Changing an antibody Fv against a Eubacterium carrier domain

The starting design is an antibody Fv set against a largely helical face of a carrier domain-containing protein from Eubacterium sp.

Target: MDKIYDILRRIKDMEYSEETKLFSSGIMDSFDMVMLVNLLMDEYKIKVSPAHINLENFDTPKKINDYLSRRSPLPLNQV

Starting design: VH: QVQLQESGGGLVNLGGSMTLSCVASGFDFSGYYMSWVRQTPEKTLELVAAIGRSSGNQYYPDTLKGRVTISRDNAKKTLYLQMSSLNFEDTALYYCARITSLKENTFYWGQGTTVTVSS VL: DIELTQSPPSLPVSLGDQVSISCRSSQSLDSSFGFIYLHWYLQKPGQSPKLVIYKVSKRSSGVPDRFSGSGSGTDFTLKISRVAAEDLGLYFCSQMGVYPFTFGSGTKLEIK

Here is the predicted structure of the unmutated complex.
Amino acid sequence: MDKIYDILRRIKDMEYSEETKLFSSGIMDSFDMVMLVNLLMDEYKIKVSPAHINLENFDTPKKINDYLSRRSPLPLNQV
Amino acid sequence: QVQLQESGGGLVNLGGSMTLSCVASGFDFSGYYMSWVRQTPEKTLELVAAIGRSSGNQYYPDTLKGRVTISRDNAKKTLYLQMSSLNFEDTALYYCARITSLKENTFYWGQGTTVTVSS
Amino acid sequence: DIELTQSPPSLPVSLGDQVSISCRSSQSLDSSFGFIYLHWYLQKPGQSPKLVIYKVSKRSSGVPDRFSGSGSGTDFTLKISRVAAEDLGLYFCSQMGVYPFTFGSGTKLEIK
Repeated sequence: MDKIYDILRRIKDMEYSEETKLFSSGIMDSFDMVMLVNLLMDEYKIKVSPAHINLENFDTPKKINDYLSRRSPLPLNQV
Repeated sequence: QVQLQESGGGLVNLGGSMTLSCVASGFDFSGYYMSWVRQTPEKTLELVAAIGRSSGNQYYPDTLKGRVTISRDNAKKTLYLQMSSLNFEDTALYYCARITSLKENTFYWGQGTTVTVSS
Repeated sequence: DIELTQSPPSLPVSLGDQVSISCRSSQSLDSSFGFIYLHWYLQKPGQSPKLVIYKVSKRSSGVPDRFSGSGSGTDFTLKISRVAAEDLGLYFCSQMGVYPFTFGSGTKLEIK
């Protein structure tokens, strides 16, 4: 969660909670989502297909964390 | 009306450095992602850098990381591109471009400024 | 990086012709939003690029209805039903759905 909040503050510097509506609230727009996914792929060493880029997966920090937890990390990201 | 006016191009020696500027008007500058896109003499377009709104997270293609720096001064409504270690492949027309992000994710292009790298 | 390949690279025409320009991407551009950030720009001689079509098929403000766009997945087409003199120049497709954003190889529309 802390990494996700740090990445979100790079897009828009504000306070976030697990349930903050990022895109459906209008806080972030479609371009912010593209750049957010880029930062997440770089940090977590994963690939995110365009088909997975949606509100169900990305509209809150909790949803983003749950999505990332479902993805197998690349071997470099395993502890 | 939206205007983007680039300046600072010209002739530069191989291995040299330069800074390009873009003065923006007619829109809320700090509310938009901004970018630099270049067009080679062969007419190929390529993204050079992008910068986020307001405080501005910087984004670079892997091939240009370390040689370019994008920055913005929101008070002056001005976008900058610093380039170093210039080579012949950097010869291009450099466009300042606003990223229209609310619905379209499209570029709005300035007039361009030409950089020519010579030996 | 997503490569965008346009064909043909040059398209000689007579005024009034119907033409099509193809853009093929190296990866599918489909998204679950139902939007595809594939755009078309026209660069007239001596000018900067201007938006013609955005999100595959939507005309930019002021673009006449003789312009239309279509496609999905990896294959996209720009059509001009009656080429006018003001339509001549260099056409680029561009994708802004996946960073880094990329541009097509270009198609020059010119008089025979």

Numbering is sequential along each chain; antibody residues carry a chain name, and all others belong to the target. Heavy-chain Arg53 forms salt bridges with Asp29 and Asp32, aromatic residues from both chains gather around Phe31 and Met35, and light-chain CDR-L1 lies against the stretch from Ala51 to Leu55. All structures and outcomes here are computed, not measured.

Q: Is heavy-chain p.Tyr59Glu + p.Ser101His with light-chain p.Met96Trp predicted to bind more tightly than the starting design?

A: No; predicted binding is weaker. Heavy-chain Tyr59 originally rests on Met35 and Leu39, and heavy-chain Ser101 hydrogen-bonds to Asp29 and Ser30. The candidate cannot be placed reliably, so its contacts explain nothing.

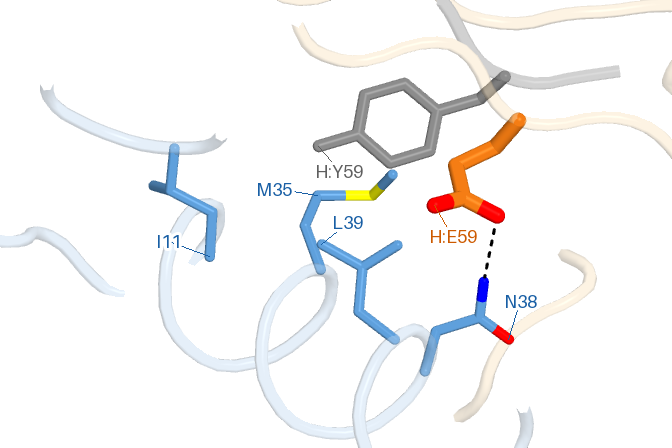
Heavy-chain p.Tyr59Glu near Met35 and Leu39, with the old side chain gray, the new one orange and target residues blue. Only one of the repeated predictions is pictured each time, with dashes for its possible hydrogen bonds; the description keeps to bonds found in a majority of the models.

Q: Claim: heavy-chain p.Arg53His is a better predicted binder than the running best. Agree or disagree?

A: Disagree; it is expected to bind worse. Its placement is uncertain, but histidine, shorter and mostly neutral, probably cannot replace arginine's salt bridges to Asp29 and Asp32.

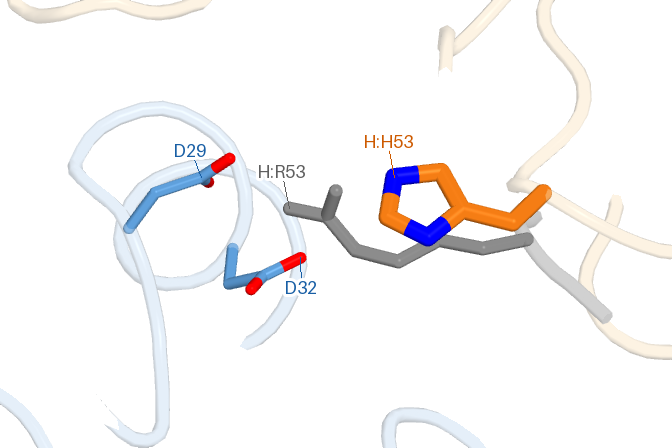
Heavy-chain p.Arg53His near Asp29 and Asp32.

Q: Consider light-chain p.Ser32Gln + p.Gly97Gln. Does it raise, lower or preserve predicted binding?

A: It lowers it. Light-chain Ser32 originally touches Ala51 and hydrogen-bonds to the Ile53 backbone. Both replacements add polar bulk, but without a dependable model the cause stays open.

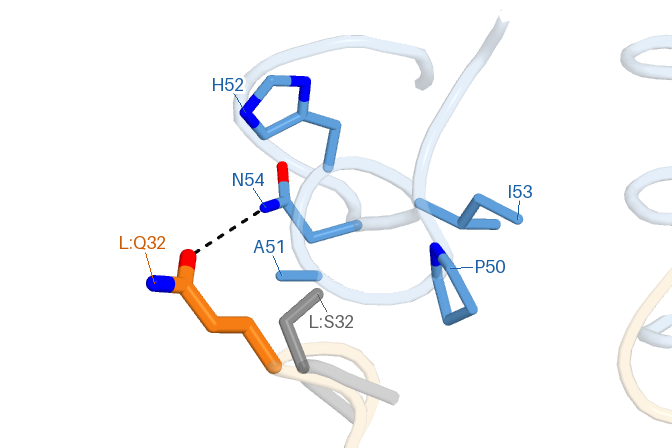
Light-chain p.Ser32Gln near Ala51 and Ile53.

Q: Does light-chain p.Ser32Asn tighten modelled binding over the running best?

A: No, it is essentially unchanged. Asparagine only grazes Pro50, Ile53 and Asn54, and light-chain Phe33 leaves Ile53. The serine's hydrogen bond appears dispensable, and the starting design stays.

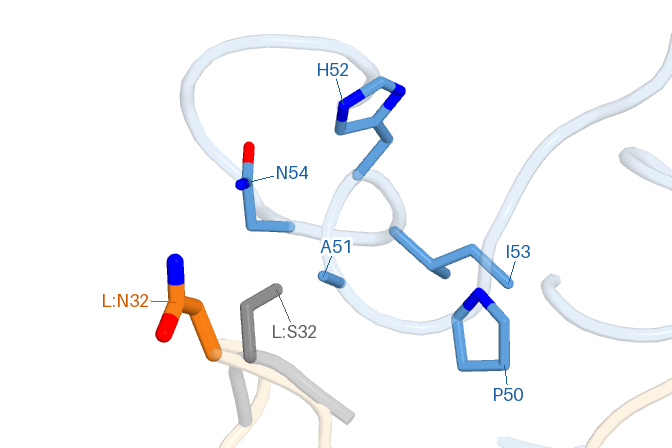
Light-chain p.Ser32Asn near Pro50, Ile53 and Asn54.

Q: Claim: heavy-chain p.Asn57Ala improves predicted binding. Agree?

A: Agree, by a large margin, and it becomes the running best. Asparagine lies against Arg10, whereas alanine settles on Met35, and the heavy-chain Leu102 backbone gains a hydrogen bond to Ser30. A small nonpolar group probably suits the methionine and lets the loop sit closer.

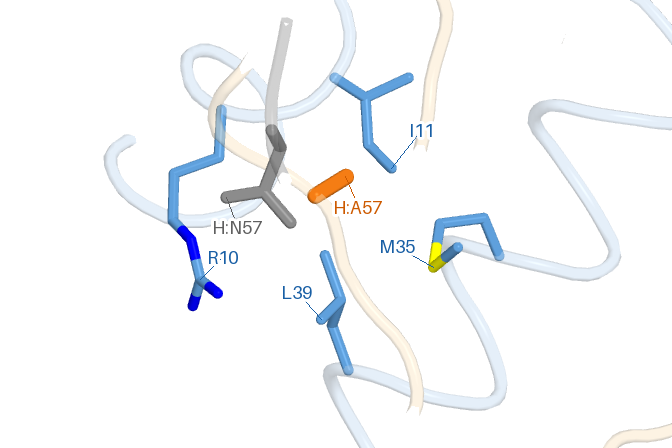
Heavy-chain p.Asn57Ala near Arg10 and Met35.

Q: What does heavy-chain p.Leu102Asp do to computed binding?

A: It lowers it sharply. Leucine covers Phe31 while its backbone bonds to Ser30; aspartate does neither and merely brushes Asp29. Losing nonpolar cover and bringing like charges together are plausible costs.

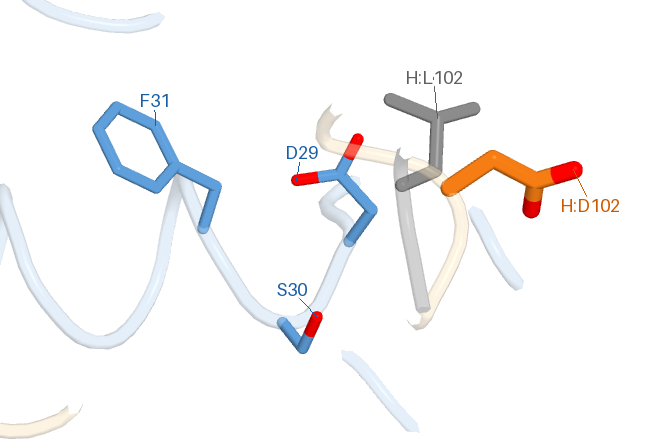
Heavy-chain p.Leu102Asp near Asp29, Ser30 and Phe31.

Q: Is heavy-chain p.Tyr59Arg + p.Ser101Gly expected to bind more tightly than the running best?

A: No, far more weakly. Where tyrosine leans on Asn38, arginine hydrogen-bonds to it and forms a salt bridge with Asp42; glycine, like the serine, makes only slight contact. Yet heavy-chain Ala57 leaves Met35, and backbone bonds from heavy-chain Gly56 and Leu102 disappear, perhaps outweighing the gains.

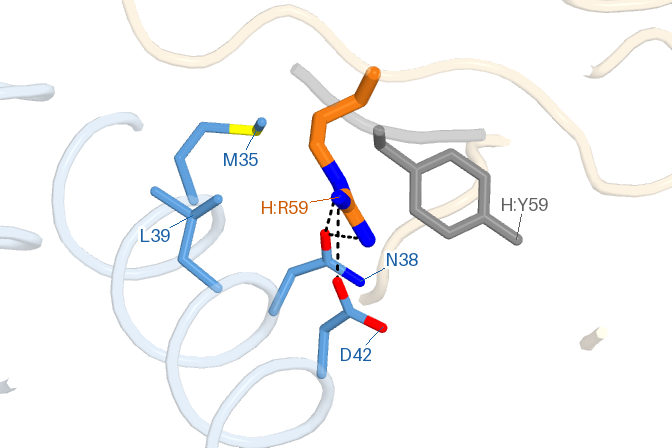
Heavy-chain p.Tyr59Arg near Asn38 and Asp42.

Q: Claim: light-chain p.Tyr99Phe is the better predicted binder. Agree or disagree?

A: Disagree; it is about equal and is not kept. Phenylalanine retains Val34, Met35 and Asn38 and adds Phe31, suggesting that the hydroxyl contributes little.

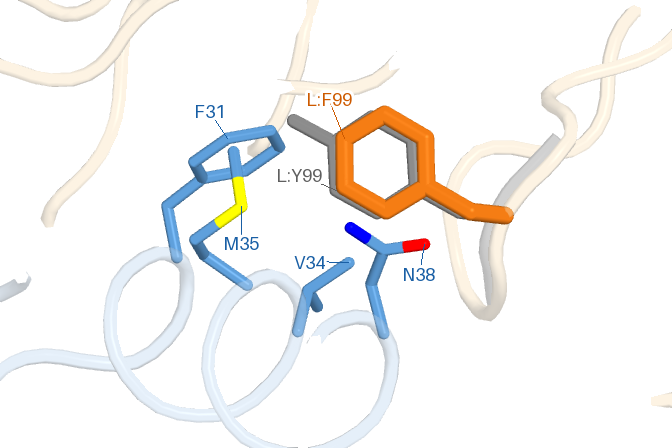
Light-chain p.Tyr99Phe near Phe31, Val34, Met35 and Asn38.

Q: Consider heavy-chain p.Arg53Val + p.Tyr59Lys. Does predicted binding rise, fall or hold?

A: It falls steeply. No trustworthy arrangement emerges. Valine cannot form salt bridges with Asp29 and Asp32, a likely cost, though replacing the tyrosine beside Asn38 may also contribute.

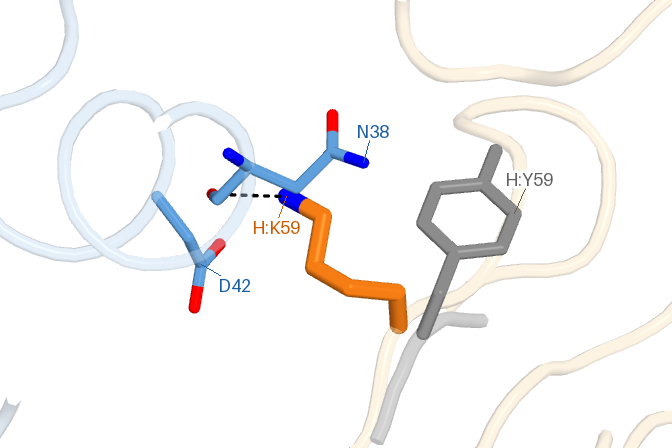
Heavy-chain p.Tyr59Lys near Asn38 and Asp42.

Q: Does heavy-chain p.Arg53Trp bind more tightly in the model?

A: No; predicted binding is much weaker. Tryptophan touches and hydrogen-bonds to Asp32, but the salt bridges vanish, as does the heavy-chain Leu102 bond to Ser30. This acidic patch seems to need positive charge.

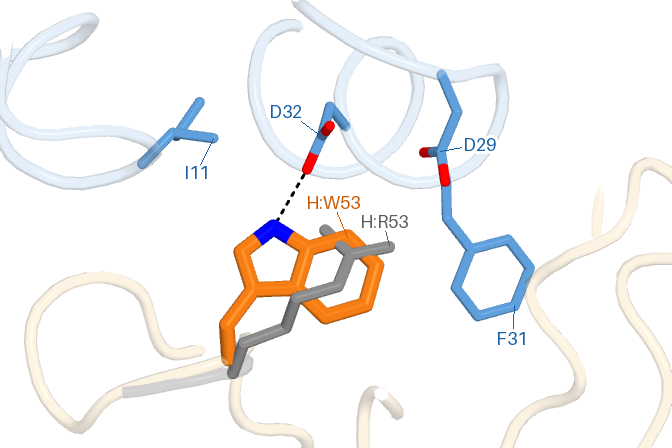
Heavy-chain p.Arg53Trp near Asp29 and Asp32.

Q: Claim: heavy-chain p.Gly56Ser + p.Gln58Thr with light-chain p.Ser32Ala beats the running best in predicted binding. Agree?

A: Agree, and all three changes carry forward. Heavy-chain Ser56 and Thr58 preserve backbone bonds to Arg10 and Asn38, respectively. The new serine also nestles against Arg10, whose backbone gains a bond from heavy-chain Ser54. Light-chain Ala32 trades a hydrogen bond to Asn54 for simple contact. A snugger fit around Arg10 may help, but no change is isolated.

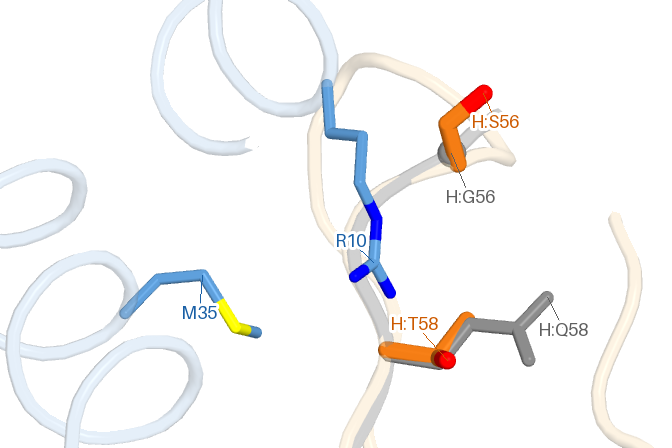
Heavy-chain p.Gly56Ser + p.Gln58Thr near Arg10 and Met35.

Q: Does light-chain p.Phe33Leu raise, lower or preserve expected binding?

A: It preserves it, leaving the running best in place. Leucine keeps Met33 but gives up Ile53, Asn54 and Leu55, so the ring's wider reach apparently adds little.

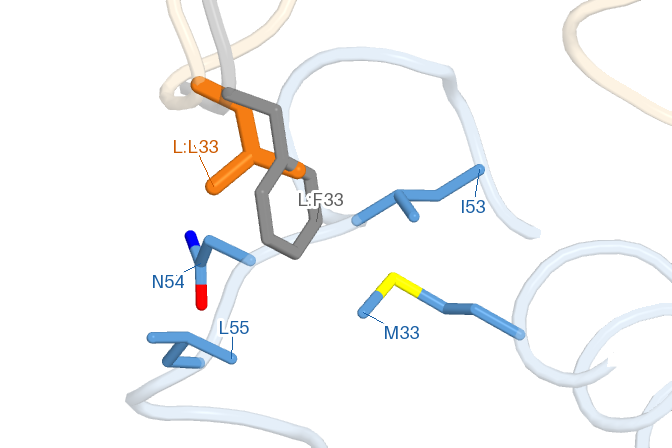
Light-chain p.Phe33Leu near Met33, Ile53, Asn54 and Leu55.

Q: Is heavy-chain p.Tyr33Ile with light-chain p.Val98Leu predicted to bind more tightly?

A: No, much less tightly. Isoleucine keeps Phe31 but loses tyrosine's Met35 contact and hydrogen bond to Asp32, while leucine, like valine, meets Met41. The missing tyrosine is the likelier cause, though it is not tested alone.

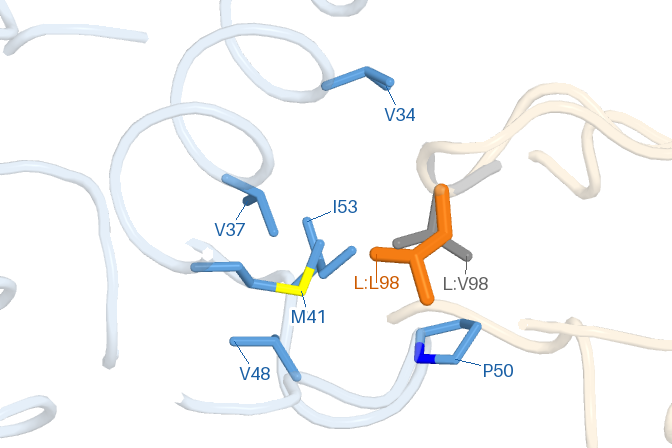
Light-chain p.Val98Leu near Val34, Met41 and Pro50.

Q: Claim: heavy-chain p.Tyr59Phe + p.Asn105Tyr with light-chain p.Asp30Glu improves computed binding. Agree or disagree?

A: Disagree; it is far worse. Heavy-chain Phe59 keeps Asn38, and heavy-chain Tyr105 keeps Phe31 while bonding to Ser30. However, backbone bonds from light-chain position 30 to Ala51 and heavy-chain Thr58 to Asn38 disappear, and heavy-chain Leu102 leaves Phe31. The added bulk may displace neighbouring loops.

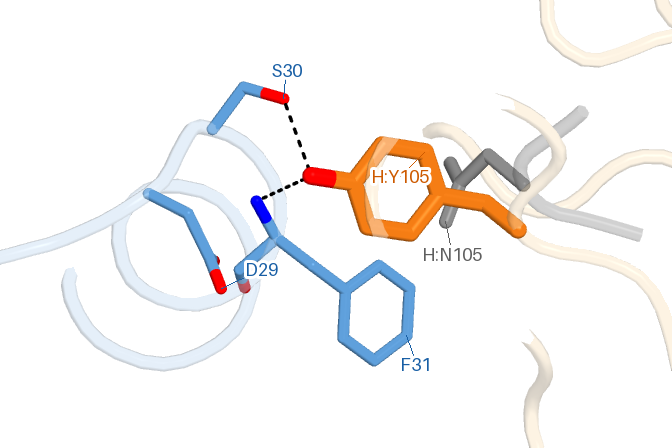
Heavy-chain p.Asn105Tyr near Ser30 and Phe31.

Q: Consider heavy-chain p.Tyr59Phe + p.Leu102Ser. Which way does predicted binding go?

A: Down, by a lot. Phenylalanine shifts from Asn38 to Met35 and Leu39, and heavy-chain Ala57 loses Ile11 and Met35. Serine makes a backbone bond to Ser30 but abandons leucine's contacts with Asp29 and Phe31. As with aspartate, lost nonpolar cover may matter, though either change could be responsible.

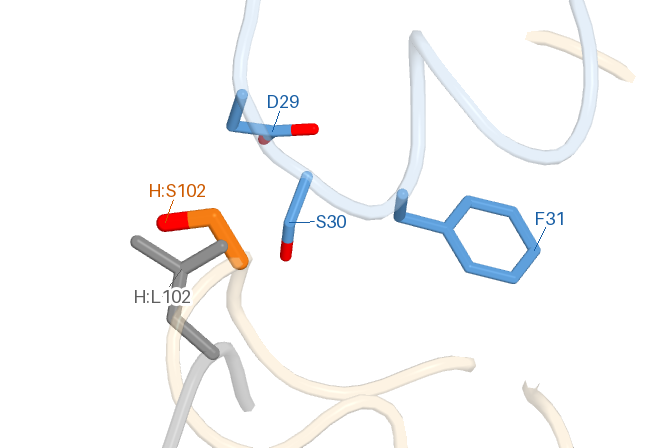
Heavy-chain p.Leu102Ser near Asp29, Ser30 and Phe31.

Q: Does light-chain p.Tyr37Pro + p.Gly97Ile tighten modelled binding over the running best?

A: Yes, it tightens it, and both changes are kept. Tyrosine only skims Ser30, and proline makes no lasting contact. Where glycine offers almost nothing, isoleucine rests on Pro50 and Ile53, and light-chain Val98 also reaches Pro50. Covering this nonpolar patch plausibly helps, though the changes are not separated.

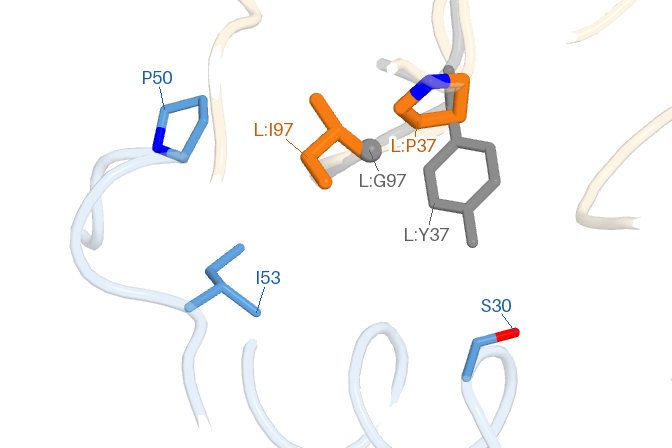
Light-chain p.Tyr37Pro + p.Gly97Ile near Ser30, Pro50 and Ile53.

The overall best combines heavy-chain p.Gly56Ser + p.Asn57Ala + p.Gln58Thr with light-chain p.Ser32Ala + p.Tyr37Pro + p.Gly97Ile. Its interface is confidently modelled, and it is predicted to bind far better than the start.

Final design: VH: QVQLQESGGGLVNLGGSMTLSCVASGFDFSGYYMSWVRQTPEKTLELVAAIGRSSSATYYPDTLKGRVTISRDNAKKTLYLQMSSLNFEDTALYYCARITSLKENTFYWGQGTTVTVSS VL: DIELTQSPPSLPVSLGDQVSISCRSSQSLDSAFGFIPLHWYLQKPGQSPKLVIYKVSKRSSGVPDRFSGSGSGTDFTLKISRVAAEDLGLYFCSQMIVYPFTFGSGTKLEIK

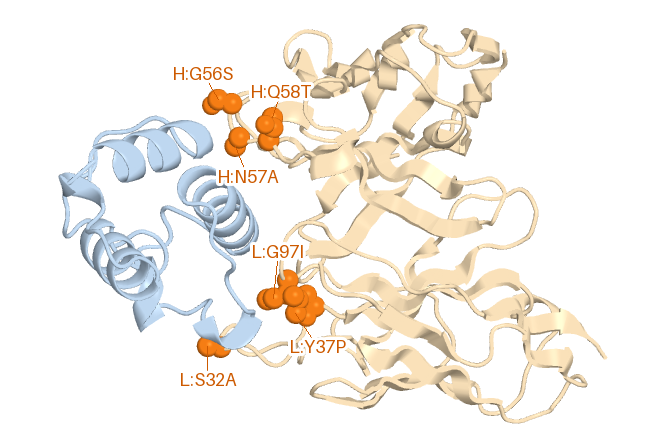
The final complex, target pale blue and binder pale orange, with side chains that differ from the start as orange spheres.

What does this target want? The predictions favor arginine at heavy-chain 53 against Asp29 and Asp32, and nonpolar cover over Phe31, Val34 and Met35, with heavy-chain Tyr33 also bonding to Asp32 and either tyrosine or phenylalanine at light-chain 99. Small residues at heavy-chain 56 to 58 suit the surface along Arg10, Met35 and Asn38, with alanine at 57 the best-supported gain. Isoleucine at light-chain 97 appears to suit Pro50 and Ile53, while light-chain 32 and 33 tolerate some variation.

The predictions discourage removing the charge at heavy-chain 53 or putting aspartate, and perhaps any small polar residue, at heavy-chain 102. Heavy-chain Tyr59 is safest left alone, though it is only ever replaced alongside other changes. A new hydrogen bond or salt bridge is no assurance of better predicted binding when neighbouring loops lose their hold.